Side-chain replacements in a minibinder against a glutaredoxin domain-containing protein

The binder covers a largely helical surface of its target, a glutaredoxin domain-containing protein, where positively charged side chains lie beside hydrophobic ones. All structures and binding outcomes described here are computed, and none is measured.

Target sequence: MVEIYGFHEAVFKCVPCINAKRLAKMKGLEYQFNSVAVSMGPNGPVFDEGVIKELLERLGRESKDGLSMPQIFMDGEYVGGFDQFKEKVNGHYRR

Starting minibinder, 91 residues: MSAAAIRAIIRRDKRGYPIYRRMRPIVRRKVRETRRLVRRLRRAGGDKPALYRAEDLLIDLILLYLNVLDDISDIEKRVPAMEAALARVLA

This is the structural model for those sequences.
Amino acid sequence: MVEIYGFHEAVFKCVPCINAKRLAKMKGLEYQFNSVAVSMGPNGPVFDEGVIKELLERLGRESKDGLSMPQIFMDGEYVGGFDQFKEKVNGHYRR
Amino acid sequence: MSAAAIRAIIRRDKRGYPIYRRMRPIVRRKVRETRRLVRRLRRAGGDKPALYRAEDLLIDLILLYLNVLDDISDIEKRVPAMEAALARVLA
Repeated sequence: MVEIYGFHEAVFKCVPCINAKRLAKMKGLEYQFNSVAVSMGPNGPVFDEGVIKELLERLGRESKDGLSMPQIFMDGEYVGGFDQFKEKVNGHYRR
Repeated sequence: MSAAAIRAIIRRDKRGYPIYRRMRPIVRRKVRETRRLVRRLRRAGGDKPALYRAEDLLIDLILLYLNVLDDISDIEKRVPAMEAALARVLA
């Protein structure tokens, strides 16, 4: 199970978020996408406070400041962003 | 949104569109070629580093191809919408 936290395309075009979903699909991995924002407002994304709180708790962080998207977990374990996810799923095939 | 901002979006999209249309078949061909290389290296079995490099490249190329398709599709929707919005602002 791959859990992806990021921006849904309807809010903001996040290319690495889209690529993470695509990579999971290409590898036959079940995934859940959790949008950290509900809409685009005049001053930037309107964040989903519940999703942000959940993500920060899982990361052990106090603030989303400087946090890039996506943030990815596999089977409950933190993997990182898109590059780390790609490296992990390719490493799976390198035996 | 101002007329100037709308015009900037249209200009950017019209400049990029033919580039993305040209890229589409090129990247698609590279995907096909790399997929064949991966199959050959898997079948041969002896050069694991070359296989892993080809597999990594194949993933990058597939994602690039899909991003190119997205850019084309987005422009095809956005330019008419922005032209209509510009017409309304200038009315």

The starting design meets the target with its second helix. Binder I59, I62, L63 and L66 supply the packing, N67 makes a hydrogen bond, and D56, D60, D70, D71 and D74 form salt bridges. Each variant is made from, and compared with, the best design so far, called the parent sequence.

(1) The variant with Y to H at position 52 is predicted to bind the target less well. Binder Y52 only grazes target Y93, and H52 similarly grazes target R94. The salt bridge between binder D56 and target K86 disappears, which may contribute, since no firm contact takes its place. The starting design is kept.

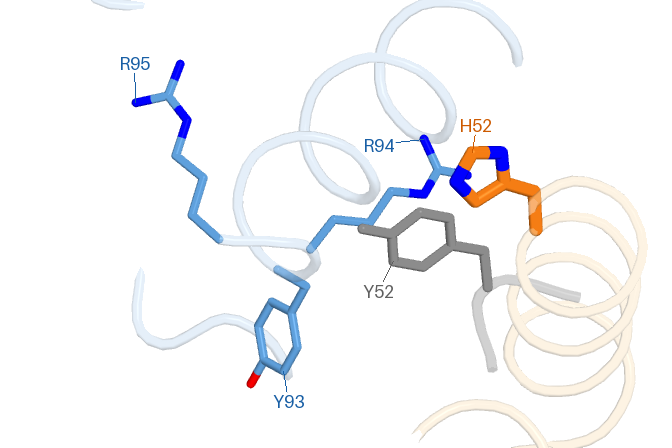
Y to H at binder position 52 near target Y93, R94 and R95, with the old side chain gray, the new one orange and target residues blue. Only one of the repeated predictions is pictured each time, with dashes for its possible hydrogen bonds; the text follows the consensus of the predictions, so the two can differ.

(2) Engineered into the parent sequence, L to Q at position 66 and D to Y at position 70 preserve predicted binding. Q66 still lies against target R22 and adds a backbone hydrogen bond with it. Position 70 exchanges its salt bridge to R22 for packing against target K13, while binder D74 loses its bridge to K13. Gains and losses may cancel, and neither replacement is kept.

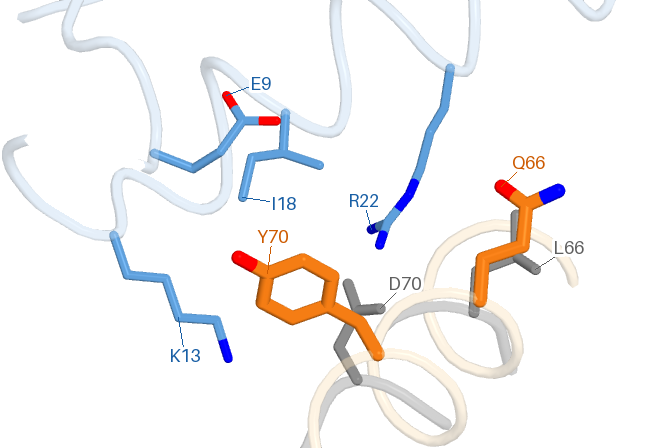
L to Q at position 66 and D to Y at position 70, with target E9, K13, I18 and R22.

(3) With P to D at position 49, the variant is expected to outperform the parent sequence. The proline has no stable target contact, whereas the aspartate forms a salt bridge with target R94. This added charge pair plausibly explains the gain by extending the interface toward the target's C terminus. D49 is carried forward.

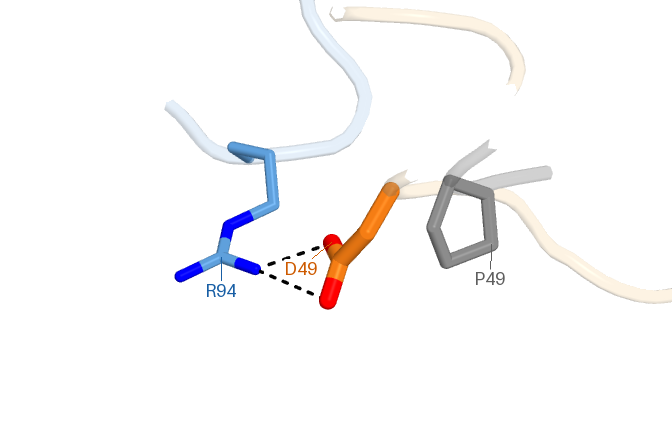
P to D at position 49, with target R94.

(4) The interaction made by the variant with E to R at position 33 keeps the computed strength of the parent sequence. This position lies in the binder's first helix, and neither side chain engages the target consistently, which probably explains why a charge reversal is tolerated. E33 stays.

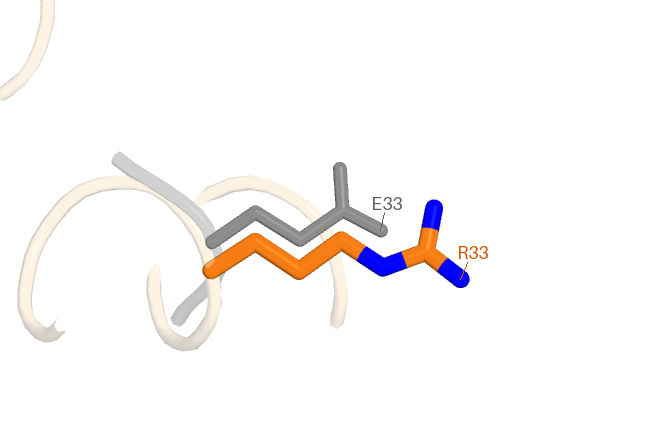
E to R at position 33, with no target residue close enough to be drawn.

(5) The variant with N to I at position 67 is predicted to bind about as well as the parent sequence. N67 hydrogen-bonds to target N19 and R22. The isoleucine side chain cannot do so and rests against target V15 instead, apparently compensating through hydrophobic contact. N67 is retained.

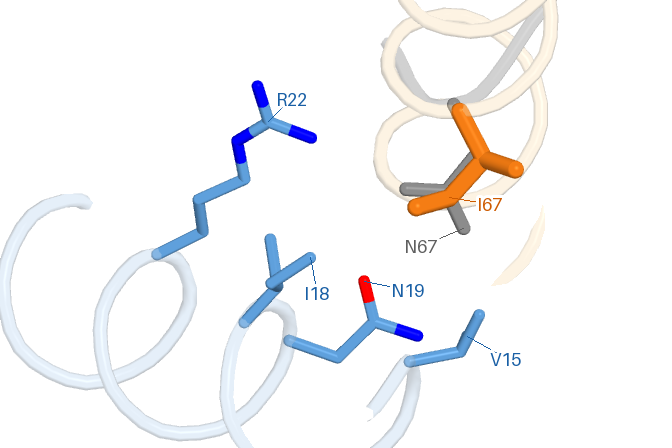
N to I at position 67, with target V15, I18, N19 and R22.

(6) Introduced together, K to I at position 48 and D to F at position 49 loosen modelled binding. K48 loses its packing against target Y93 and D49 its salt bridge to target R94, and neither hydrophobic successor finds a lasting contact. Binder I59 also loses touch with target L23 and N90. The missing bridge is a likely contributor, although the two replacements are not tested separately. Both are discarded.

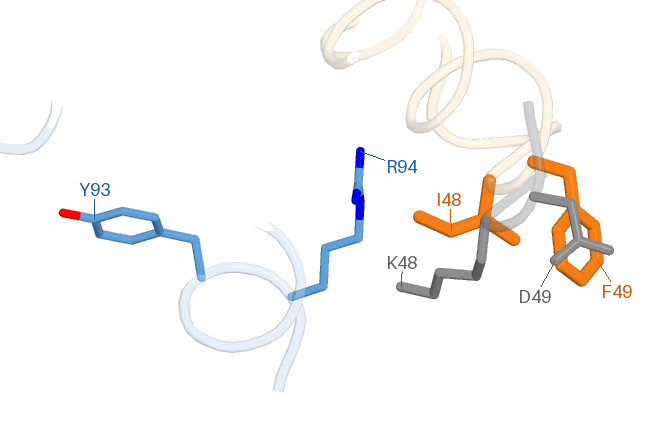
K to I at position 48 and D to F at position 49, with target Y93 and R94.

(7) With Y to N at position 52, the variant is expected to match the parent sequence. Y52 now lies against target N90 and G91, whereas the smaller asparagine only brushes target H92. Binder D56 trades its salt bridge to target K86 for a hydrogen bond to N90, which may offset the losses. The parent sequence stands.

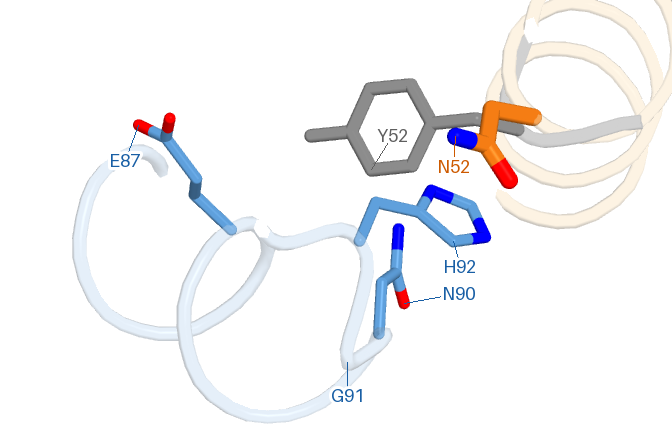
Y to N at position 52, with target E87, N90, G91 and H92.

(8) The interaction made by the variant with D to E at position 71 gains predicted strength over the parent sequence. Both acids form a salt bridge with target K13. Glutamate is longer by a methylene group and may reach this loop lysine with better geometry. E71 joins D49 in the parent sequence.

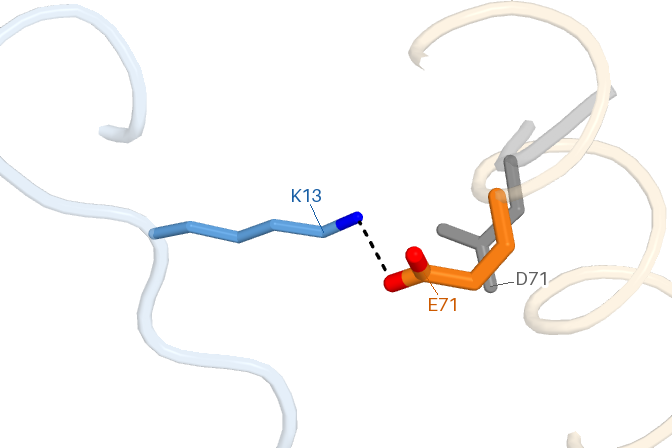
D to E at position 71, with target K13.

(9) The variant with D to E at position 74 is predicted to bind less well. The salt bridge to target K13 is present before and after, so the contacts do not explain the decline. Lengthening an acid can evidently have opposite effects at two positions that share a partner. D74 stays.

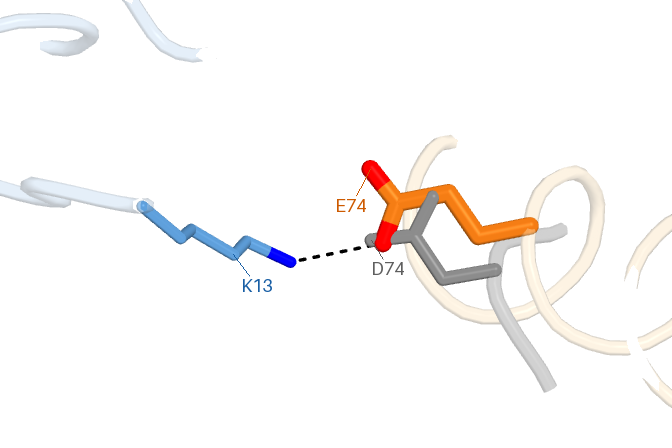
D to E at position 74, with target K13.

(10) Built into the parent sequence, R to E at position 42 preserves computed binding. Neither residue at this first-helix position holds a contact with the target, suggesting that extra negative charge offers little without a partner. The replacement is not adopted.

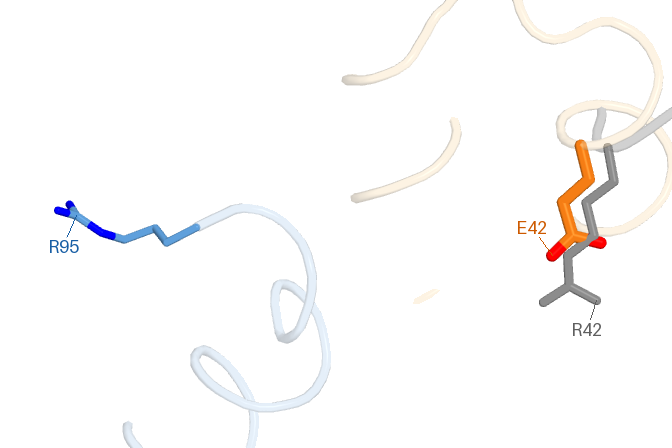
R to E at position 42, with target R95.

(11) With Y to R at position 52 and I to E at position 59, the variant is expected to equal the parent sequence. Y52 packs against target N90 and R94, whereas R52 hydrogen-bonds to the N90 backbone and lies against target H92. I59 contacts target L23, K86 and N90, whereas E59 packs against target L23 and M26, forms a salt bridge with target K27 and hydrogen-bonds to N90. Binder L63 shifts from target F82 to M26, and binder D56 loses its bridge to K86. These exchanges appear to balance, and neither replacement is kept.

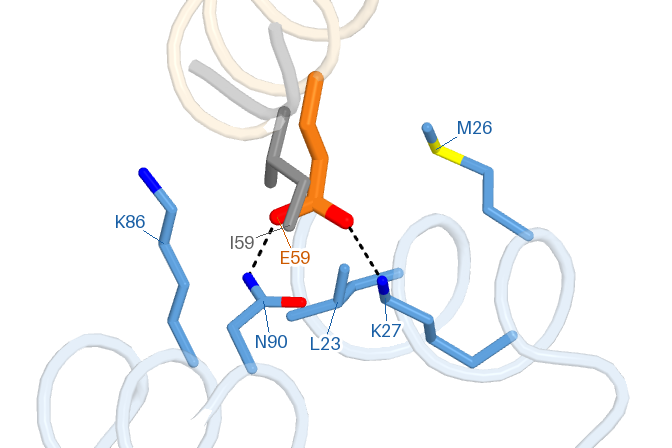
I to E at position 59, with target L23, M26, K27, K86 and N90.

(12) The interaction made by the variant with D to Y at position 74 loses modelled strength against the parent sequence. The salt bridge to target K13 gives way to a glancing contact. Loss of charge may matter, but glutamate also fares worse here, so the short reach of aspartate may count as well. D74 is retained.

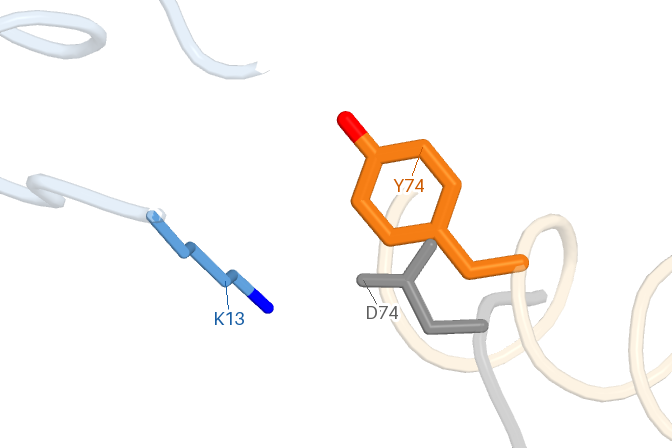
D to Y at position 74, with target K13.

(13) The variant with L to I at position 66 is predicted to bind far less well. Both isomers lie against target R22, and the only contact lost is between binder I59 and target L23. Isoleucine branches closer to the backbone and may disturb how the helix sits, though the contacts hardly account for so large a drop. L66 stays.

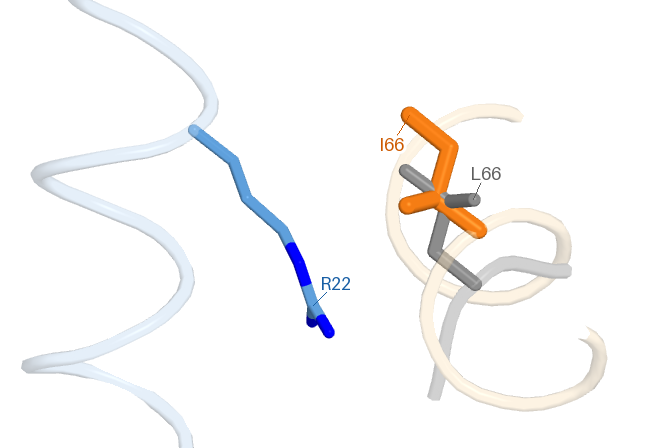
L to I at position 66, with target R22.

(14) Engineered into the parent sequence, I to L at position 62 greatly loosens predicted binding. Either side chain rests against target M26, so the contacts leave the result unexplained. A close fit to the shape of isoleucine is one possibility, since size and hydrophobicity scarcely change. I62 is kept.

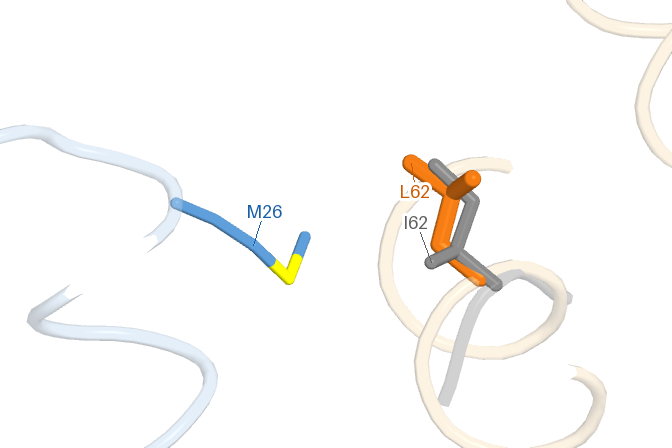
I to L at position 62, with target M26.

(15) If I to M at position 59 is introduced, the parent sequence is expected to remain the better binder. Methionine touches the same target residues as isoleucine, namely L23, K86 and N90. The contacts show no cause, although a more flexible chain may cost more to immobilize while adding no new interaction. The replacement is dropped.

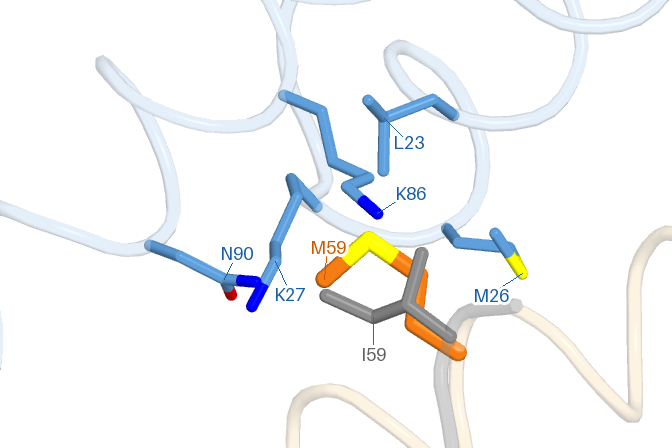
I to M at position 59, with target L23, M26, K27, K86 and N90.

(16) The interaction made by the variant with Y to H at position 52 and I to Q at position 59 gains computed strength over the parent sequence. Position 52 gives up packing against target N90 and R94 and only skims target H92. Position 59 keeps its packing against target L23, exchanges target K86 for M26, and now hydrogen-bonds to target K27 and N90. As in variant 11, binder L63 moves from target F82 to M26, and binder D56 loses its bridge to K86. Glutamine plausibly suits this partly hydrophobic, partly polar patch. However, it is never tested alone, and H52 alone fares worse only in an earlier parent sequence, so the gain is assigned to the pair. Both are carried forward.

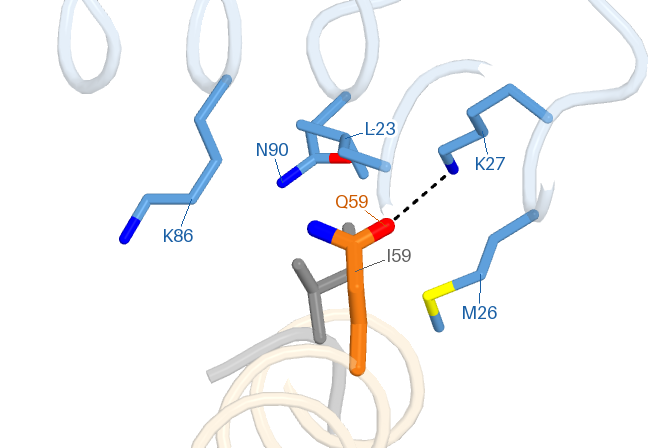
I to Q at position 59, with target L23, M26, K27, K86 and N90.

(17) The variant with N to E at position 67 is predicted to bind far less well. N67 hydrogen-bonds to target N19, whereas glutamate makes only marginal contact with target V15 and R22. Because isoleucine is tolerated in variant 5, the penalty may come from placing a poorly paired charge in the interface without compensating packing. N67 stays.

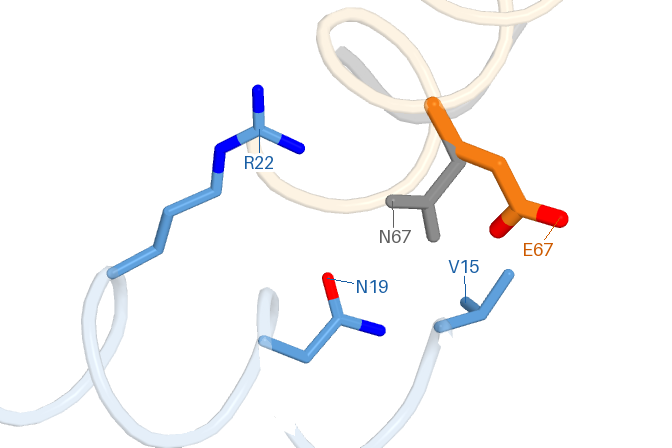
N to E at position 67, with target V15, N19 and R22.

(18) Introduced together, D to N at position 56 and E to L at position 71 loosen modelled binding. Position 56 just brushes target N90 in both forms, while leucine reduces the E71 salt bridge with target K13 to a faint contact. That loss is the likelier cause, although neither replacement is isolated. Both are discarded.

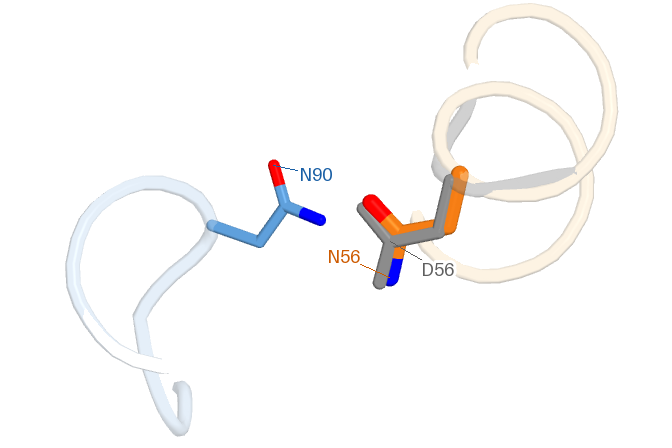
D to N at position 56, with target N90.

The best design overall is variant 16, which carries P to D at position 49, Y to H at position 52, I to Q at position 59 and D to E at position 71. It is predicted to bind far better than the starting design, and its interface is modelled with confidence.

Final sequence: MSAAAIRAIIRRDKRGYPIYRRMRPIVRRKVRETRRLVRRLRRAGGDKDALHRAEDLLQDLILLYLNVLDEISDIEKRVPAMEAALARVLA

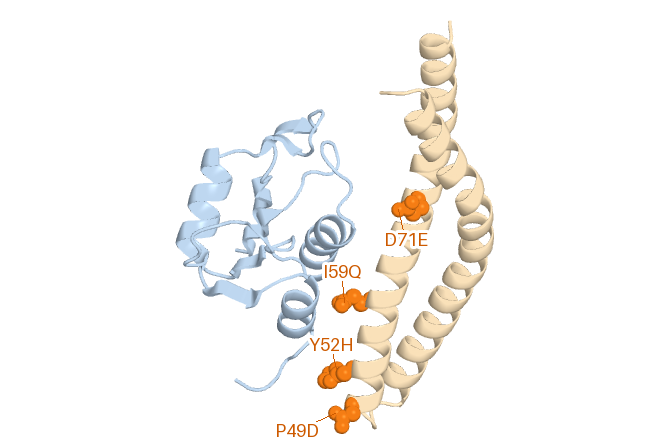
The whole final complex, with the target pale blue, the binder pale orange and side chains that differ from the start as orange spheres.

Against this target, the predictions favor a helix with closely fitted central packing and acids placed opposite basic residues. Binder D60 pairs with target K86, D70 with target R22, and E71 and D74 with target K13, with the longer acid preferred at 71 and the shorter at 74. Aspartate is also favored at binder position 49, although its bridge to target R94 is not among the final design's steady contacts.

In the center, the favored design sets binder I62 against target M26, L63 against target N19, R22 and M26, and L66 against target R22. Neutral amides suit the mixed sites: binder Q59, introduced with H52, packs while bonding to target K27 and N90, and binder N67 bonds to target N19. The predictions argue most strongly against exchanging leucine and isoleucine at binder positions 62 and 66 or placing glutamate at 67. They also disfavor methionine at 59 and the variants that put bulky uncharged side chains in place of the acids at 49, 71 or 74.